# Fitting a helical minibinder to a DUF669 protein

A surface that mixes charges, hydrogen-bonding groups and exposed hydrophobic side chains poses a chemical problem: polar groups need partners for the water they give up, while nonpolar ones need a close fit. The site on this bacterial DUF669 domain-containing protein was such a surface, spread over strands, loops and a helix. All structures and binding outcomes here were computed from models of the complex, not measured.

Target sequence: MDLEQYGGLEVSQEDEQIAPGKYVMQYLEETEIRNDSGWIGCRMTFQIQGPKHQGRLVSGLFTVANPNSPKSVEIGKTELSALASSCGLTELKNTEQLKGIRFNGVVKINDNGYAELDPAYGKNFSRCEQGESILPKEEVAEPKPIEVDPLDSEEIPF

Starting 65-residue binder: LSRLIRFLSRREYEALERYYRGMMEYRRRLEARGEDDEEDDEDARQYDYYQGEYYFLLQLAARRA

Predicted structure:
Amino acid sequence: MDLEQYGGLEVSQEDEQIAPGKYVMQYLEETEIRNDSGWIGCRMTFQIQGPKHQGRLVSGLFTVANPNSPKSVEIGKTELSALASSCGLTELKNTEQLKGIRFNGVVKINDNGYAELDPAYGKNFSRCEQGESILPKEEVAEPKPIEVDPLDSEEIPF
Amino acid sequence: LSRLIRFLSRREYEALERYYRGMMEYRRRLEARGEDDEEDDEDARQYDYYQGEYYFLLQLAARRA
């Protein structure tokens, strides 16, 4: 597999410190992870939309099956339900339903010094504004004088 | 397991070891709590986090193999 296709993304993202705090996030993808004992985790990758560290990725893990810990399954389902609710959903049947929807999430620094999603049993997920608030205003619709003099390149070398 | 670690970078291997150690530490804490101690869910959450990251790296190595 050509690692250039992934751009060394895990390495680059791990080198930068993501400060703990509240961020607007968007769900990107998940990976189902299993161990030898019947535990099943849904490892979700989220992209920070702001206000800082835009573009950086954090992961959250949600246990969906564990024969050795019914409590961890209860927590995982509660957190996933809160995530879905923070995205305006009334049920979550397929994680594809989360795509394209912004929500507020919280990042903490774990005991090993890494940034991770902190769902706090669902309490740290909340709704945020949707829609055009995510659009860059780089075009500045009204601002520049429309008189074409700047675009005539009269003062611009190239 | 040891066959897969050659497909990880040094940083990824170091992370794998740290996640394994965290996983074992929190498992030990959970085992020491006894059956009636259900009030502190943080150790269970931490155990699952480290387990998830540990197996994620193993899965990544297996895809590269």

Each step made replacements in the binder's parent sequence, meaning the best design up to that point.

## Step 1: R11V+D48W+E53Y+Q59H

Binder Asp48 hydrogen-bonded to target Thr63 and Ser72, and binder Glu53 to target Ser59, with a salt bridge to target Arg43. The binder's Gln59 grazed the site, and its Arg11 had no steady partner. Grafting these replacements onto the parent sequence greatly loosened its predicted grip. No reliable complex emerged. Two new aromatic rings may have crowded the interface, but neither was tested alone.

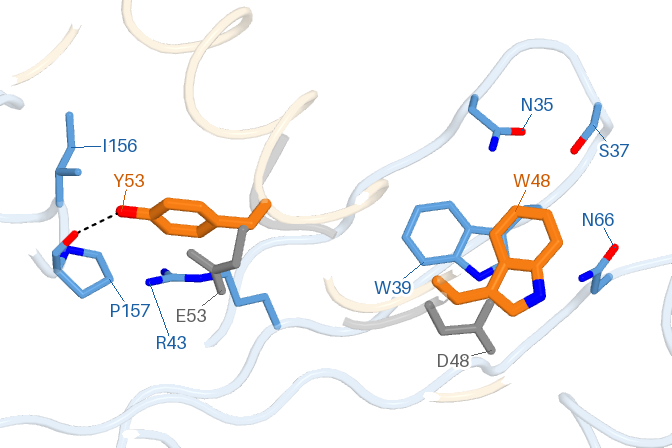
D48W and E53Y near target Asn35, Trp39, Arg43 and Asn66, with old side chains gray, new ones orange and target residues blue. Dashes in these pictures mark polar contacts in a single prediction; the text goes by what most predictions agree on, which may be fewer bonds.

## Step 2: Q51D+R64I

Binder Gln51 hydrogen-bonded to target Asn35 and lay against target Trp39, while binder Arg64 made no lasting contact. Predicted binding after the change was weaker, and the binder's placement was uncertain. Aspartate lacks the amide's hydrogen-bond donor and adds a charge, which may have suited this spot poorly.

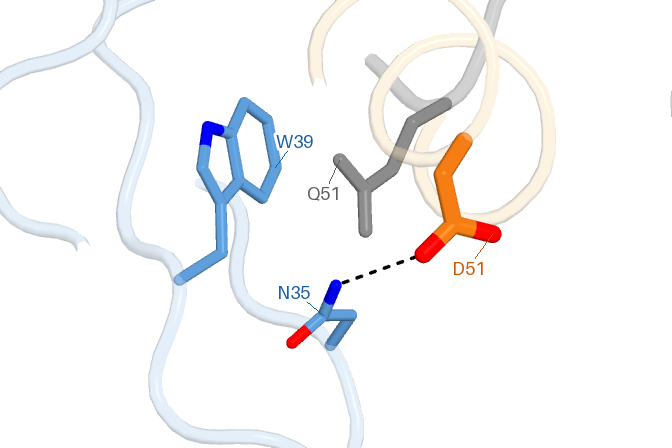
Q51D beside target Asn35 and Trp39.

## Step 3: D48E+Y50V

Binder Asp48 bonded to target Thr63 and Ser72, and binder Tyr50 rested on target Asn112. With both replaced, computed binding was about level with the parent sequence. In a shifted pose, the new Glu48 kept both bonds and reached target Asn66, while the new Val50 only brushed target Asn112. A gain and a loss may have cancelled.

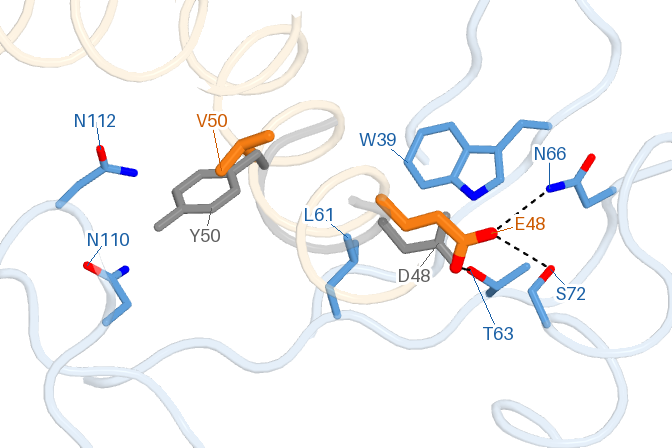
D48E and Y50V with target Thr63, Asn66, Ser72 and Asn112.

## Step 4: E38K+D48G

Binder Glu38 grazed target Lys71, and binder Asp48 still held target Thr63 and Ser72. Taken as a pair, the replacements appeared roughly neutral in the model. Lysine remained peripheral and glycine gave up the hydrogen bonds. The binder shifted, losing its salt bridge to target Glu79 but gaining contacts with target Asp111, Asn112 and Tyr114, which perhaps compensated.

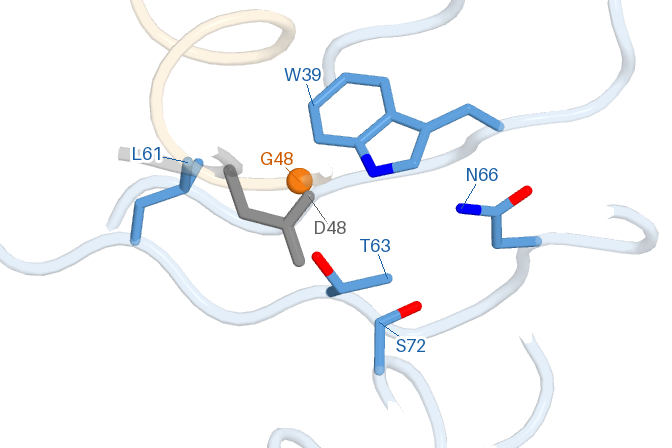
D48G facing target Trp39, Leu61, Thr63 and Ser72.

## Step 5: E42L+F56Y

Binder Glu42 formed a salt bridge with target Lys108 and hydrogen bonds with target Tyr121. Binder Phe56 lay across target Ile33 and Arg43. The pair left the design a stronger predicted binder, and it became the parent sequence.

The new Leu42 leaned on target Tyr121, and Tyr56 kept the old ring's partners. As the pose shifted, binder Arg18 bonded to target Asn112, and binder Arg45 no longer sat close to the like charge of target Lys108. Relief of that repulsion may have helped.

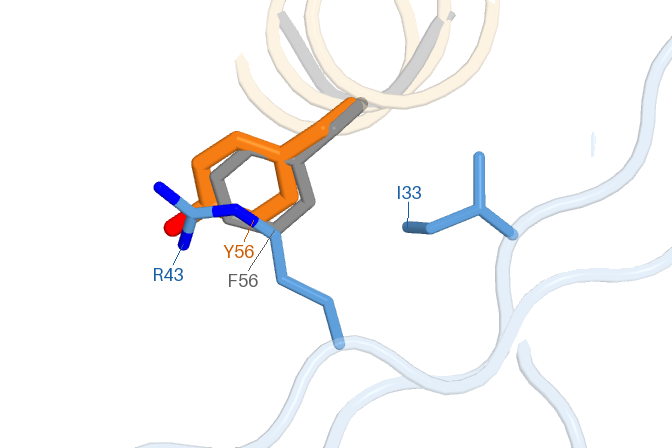
F56Y against target Ile33 and Arg43, with the old binder laid onto the new pose.

## Step 6: R11I+A15L+Q59M+R63Y

Binder Arg11 now hydrogen-bonded to target Tyr114, and binder Gln59 to the backbone of target Glu32. The binder's Ala15 and Arg63 skimmed target Asn112 and Thr31, respectively. Relative to the parent sequence, the set sharply weakened the predicted association, leaving no dependable pose. Isoleucine and methionine could not supply those hydrogen bonds, one possible cause.

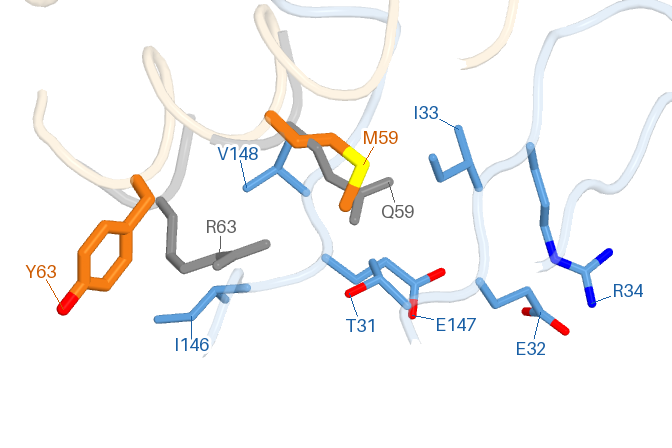
Q59M and R63Y near target Thr31, Glu32, Ile33 and Arg34.

## Step 7: L4E+E53M

Binder Leu4 had no steady partner, while binder Glu53 formed a salt bridge with target Arg43. Introducing the pair improved the modelled grip, and both replacements were carried forward.

The new Glu4 stayed off the target, and Met53 lightly touched target Arg43 and Leu61. The pose shifted, bringing binder Glu39 against target Ser69 and Lys71. Methionine may have suited the nearby leucine better than a charge did, though its faint contacts hardly explained the gain.

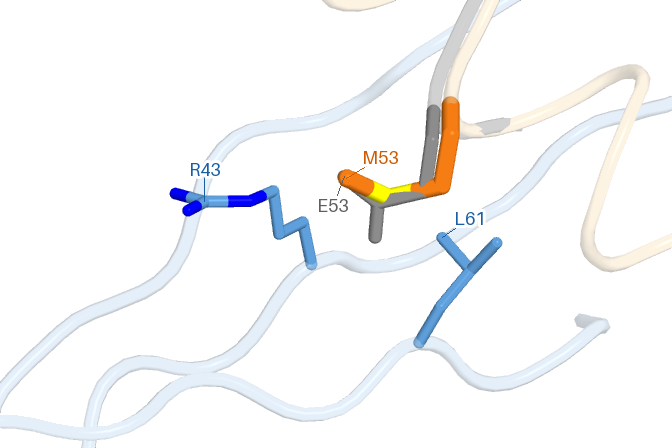
E53M beside target Arg43 and Leu61.

## Step 8: A44Q+Q59M

Binder Ala44 sat against target Lys71, and binder Gln59 bonded to the backbone of target Glu32. Binding afterwards was predicted to be weaker. The new Gln44 met target Ser72, Met59 met target Thr31, and binder Glu39 lost its contacts. Giving up the backbone bond was a plausible cost.

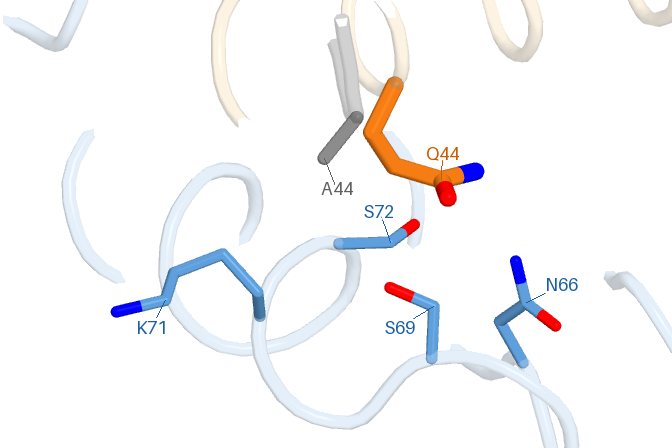
A44Q among target Asn66, Ser69, Lys71 and Ser72.

## Step 9: A44E+Q59V

The same binder residues changed, Ala44 by target Lys71 and Gln59 by target Glu32. Computed binding fell far below that of the parent sequence. The new Glu44 bonded to target Ser69 as binder Glu39 let go of it, and Val59 found no steady partner. One hydrogen bond had thus merely changed hands while another disappeared, which may explain part of the drop.

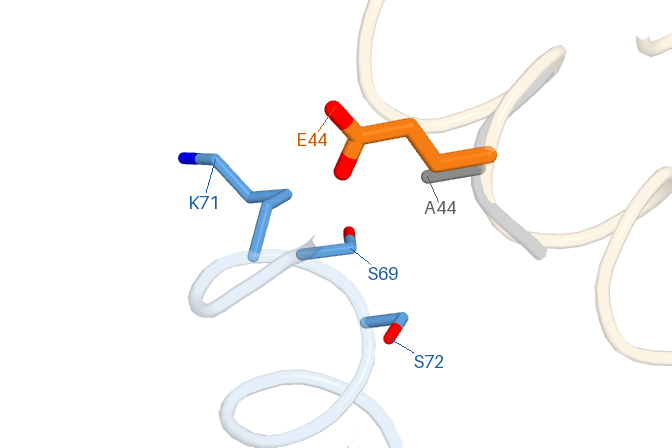
A44E near target Ser69, Lys71 and Ser72.

## Step 10: R11H+L42R+R45M+Y50F

Binder Arg45 lay against target Ile75 and Tyr121 and formed a salt bridge with target Glu79. The binder's Arg11 and Tyr50 bonded to target Tyr114 and Asp111, respectively, and its Leu42 grazed target Tyr121. Together, the replacements appeared to strongly disfavor binding in the model, which gave no trustworthy arrangement. Removing the Arg45 charge and the Tyr50 hydroxyl probably left target acids without partners.

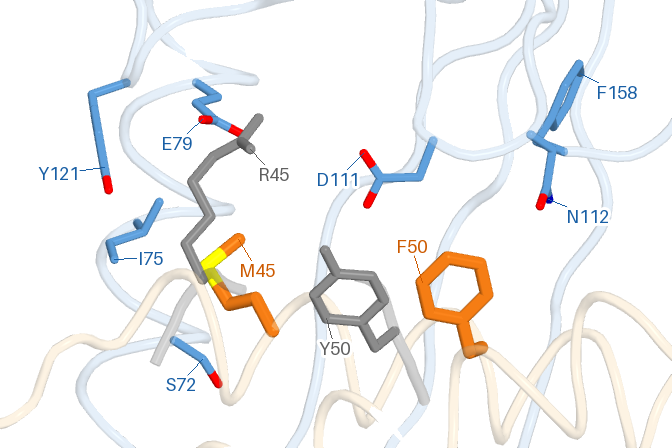
R45M and Y50F with target Ile75, Glu79, Asp111 and Tyr121.

## Step 11: D41W+Q51V

Binder Asp41 formed a salt bridge with target Lys71, and binder Gln51 touched target Asn35 and Trp39. The pair left a much weaker predicted binder. The new Trp41 covered target Lys71 and Ile75, and Val51 still met target Trp39. Nonpolar contact apparently could not make up for the lost salt bridge, the bond to target Asn35 and the contacts of binder Glu39.

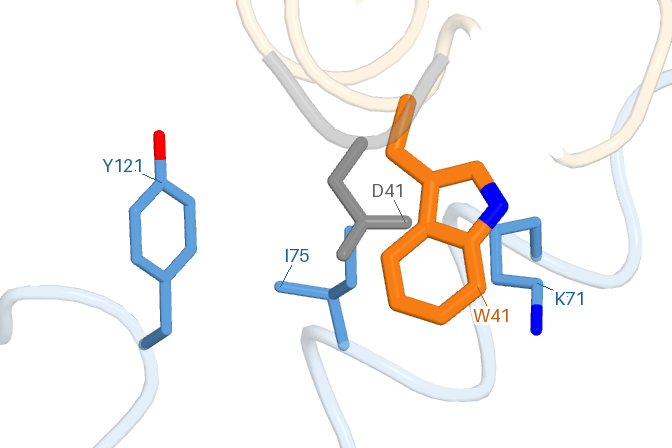
D41W against target Lys71, Ile75 and Tyr121.

## Step 12: Q51I+Y56E

Binder Gln51 bonded to target Asn35, while binder Tyr56 covered target Ile33 and Arg43 and hydrogen-bonded to the latter. Relative to the parent sequence, the modelled association was far weaker, with no credible pose. Glutamate could in principle pair with arginine, but losing both a broad ring and an amide likely cost more.

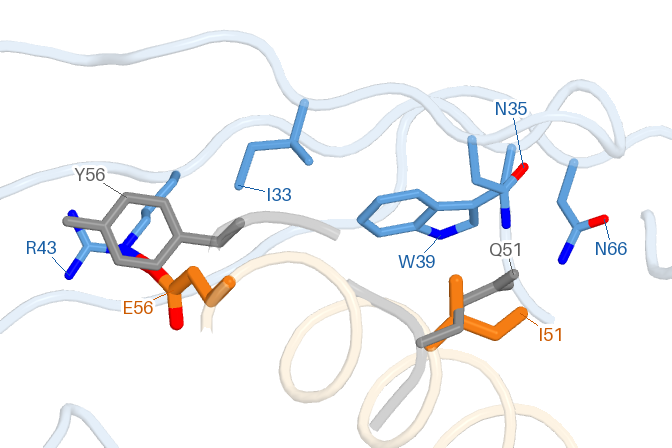
Q51I and Y56E near target Ile33, Asn35, Trp39 and Arg43.

## Step 13: A44N+R63K

Binder Ala44 rested on target Lys71, and binder Arg63 skimmed target Thr31. These replacements greatly loosened the predicted grip. The new Asn44 bonded to target Ser69 and still touched target Lys71, while Lys63 made no steady contact. The binder shifted, and its Arg11 and Arg18 lost their bonds to target Tyr114 and Asn112. The local contacts did not explain so large a fall.

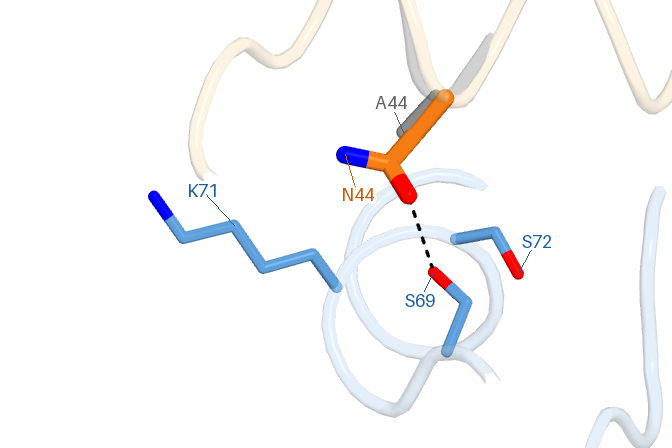
A44N beside target Ser69, Lys71 and Ser72.

## Step 14: A15P+R18K+E38H+E39D

Binder Arg18 bonded to target Asn112, which binder Ala15 grazed. Binder Glu39 held target Ser69 and Lys71, with binder Glu38 just reaching that lysine. Predicted binding after the change was weaker. The new Pro15 and Lys18 had no steady partners, Asp39 only brushed target Lys71, and His38 made a backbone hydrogen bond with target Ser69. Proline may have distorted the second helix, whose Arg11 and Tyr19 also lost contacts as the pose moved.

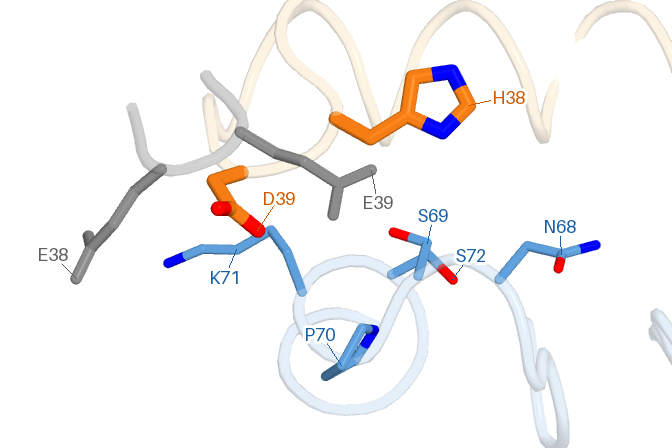
E38H and E39D near target Asn68, Ser69 and Lys71.

## Step 15: D48N+Y55Q

Binder Asp48 now bonded to target Thr63, Asn66 and Ser72, and binder Tyr55 lay on target Asn35. With both replaced, computed binding dropped steeply and the pose became uncertain. Since glycine had been tolerated at position 48 in an earlier parent sequence, the lost ring may have mattered more than the lost charge.

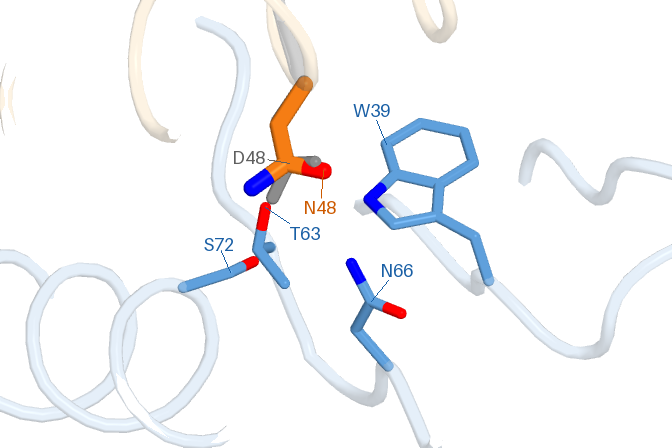
D48N near target Thr63, Asn66 and Ser72, with the variant laid onto the earlier design's pose.

## Step 16: E17Q+L42F+A44Q+Q51N

The binder's Glu17 had no steady partner, its Leu42 grazed target Tyr121, its Ala44 met target Lys71, and its Gln51 touched target Asn35 and Trp39. Taken together, the replacements appeared to favor binding in the model, and all entered the parent sequence.

The new Gln44 bonded to target Ser69, as binder Glu39 withdrew, and nestled against target Lys71, Ser72 and Ile75. Asn51 kept the bond to target Asn35, while Gln17 and Phe42 added little contact. Elsewhere, binder Arg45 bonded to the backbone of target Leu61, and binder Tyr55 to target Asp36. A44Q had accompanied a predicted loss in step 8, so any benefit from it probably depended on the accompanying replacements.

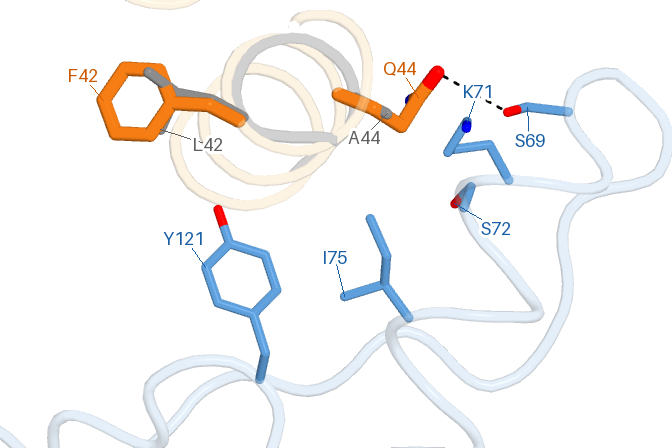
A44Q and L42F with target Ser69, Lys71, Ser72, Ile75 and Tyr121.

## Step 17: A15F+M53E

Binder Ala15 and Met53 both now touched target Phe158, and the methionine also lay on target Leu61. Replacing them left a far weaker predicted binder. The new Phe15 met target Asn112 and Tyr114 instead, and Glu53 restored the salt bridge to target Arg43. The bonds to target Leu61 and Asp36 vanished. As in step 7, the design with methionine fared better, suggesting that nonpolar contact outweighed the salt bridge, though neither comparison isolated it.

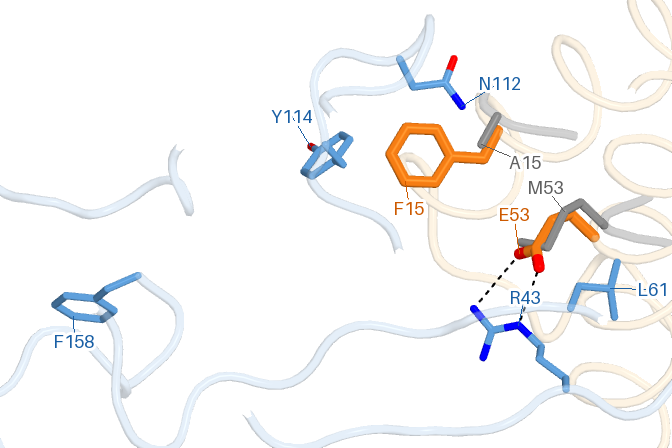
A15F and M53E among target Arg43, Leu61, Asn112, Tyr114 and Phe158.

## The resulting design

The best design came from step 16 and differed from the start by L4E+E17Q+E42F+A44Q+Q51N+E53M+F56Y. Its predicted binding was far better than the starting binder's, and its interface was modelled with confidence.

Final sequence: LSREIRFLSRREYEALQRYYRGMMEYRRRLEARGEDDEEDDFDQRQYDYYNGMYYYLLQLAARRA

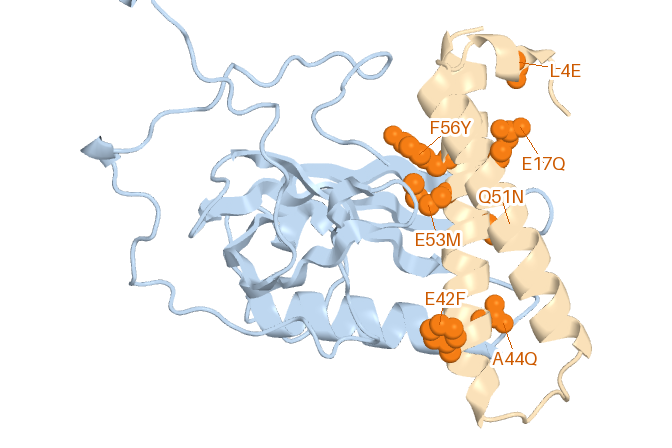
The whole final complex, with the target pale blue, the binder pale orange and side chains that differ from the start as orange spheres.

## What this target wants from a binder

Because replacements always came in groups, these preferences are inferences. The binder's third helix carried most of the interface. There the predictions favored complementary charges, with binder Asp41 facing target Lys71 and binder Arg45 facing target Glu79. They favored amides at binder position 51 for target Asn35, at 59 for the backbone of target Glu32 and Arg34 and, in the right context, glutamine at 44 for target Ser69.

They also favored nonpolar Met53 on the binder against target Leu61 and Phe158, and binder tyrosines at 49, 50, 55 and 56, able both to cover surface and to bond with target Glu116, Asp111, Asp36 and Arg43, respectively. On the second helix, small Ala15 fitted against target Phe158, while Arg18 and Tyr19 bonded to target Asn112.

The predictions argued against removing the binder's amides at 51 and 59 or its rings at 55 and 56, putting bulk or proline at 15, or restoring an acid at 53 simply to gain a salt bridge.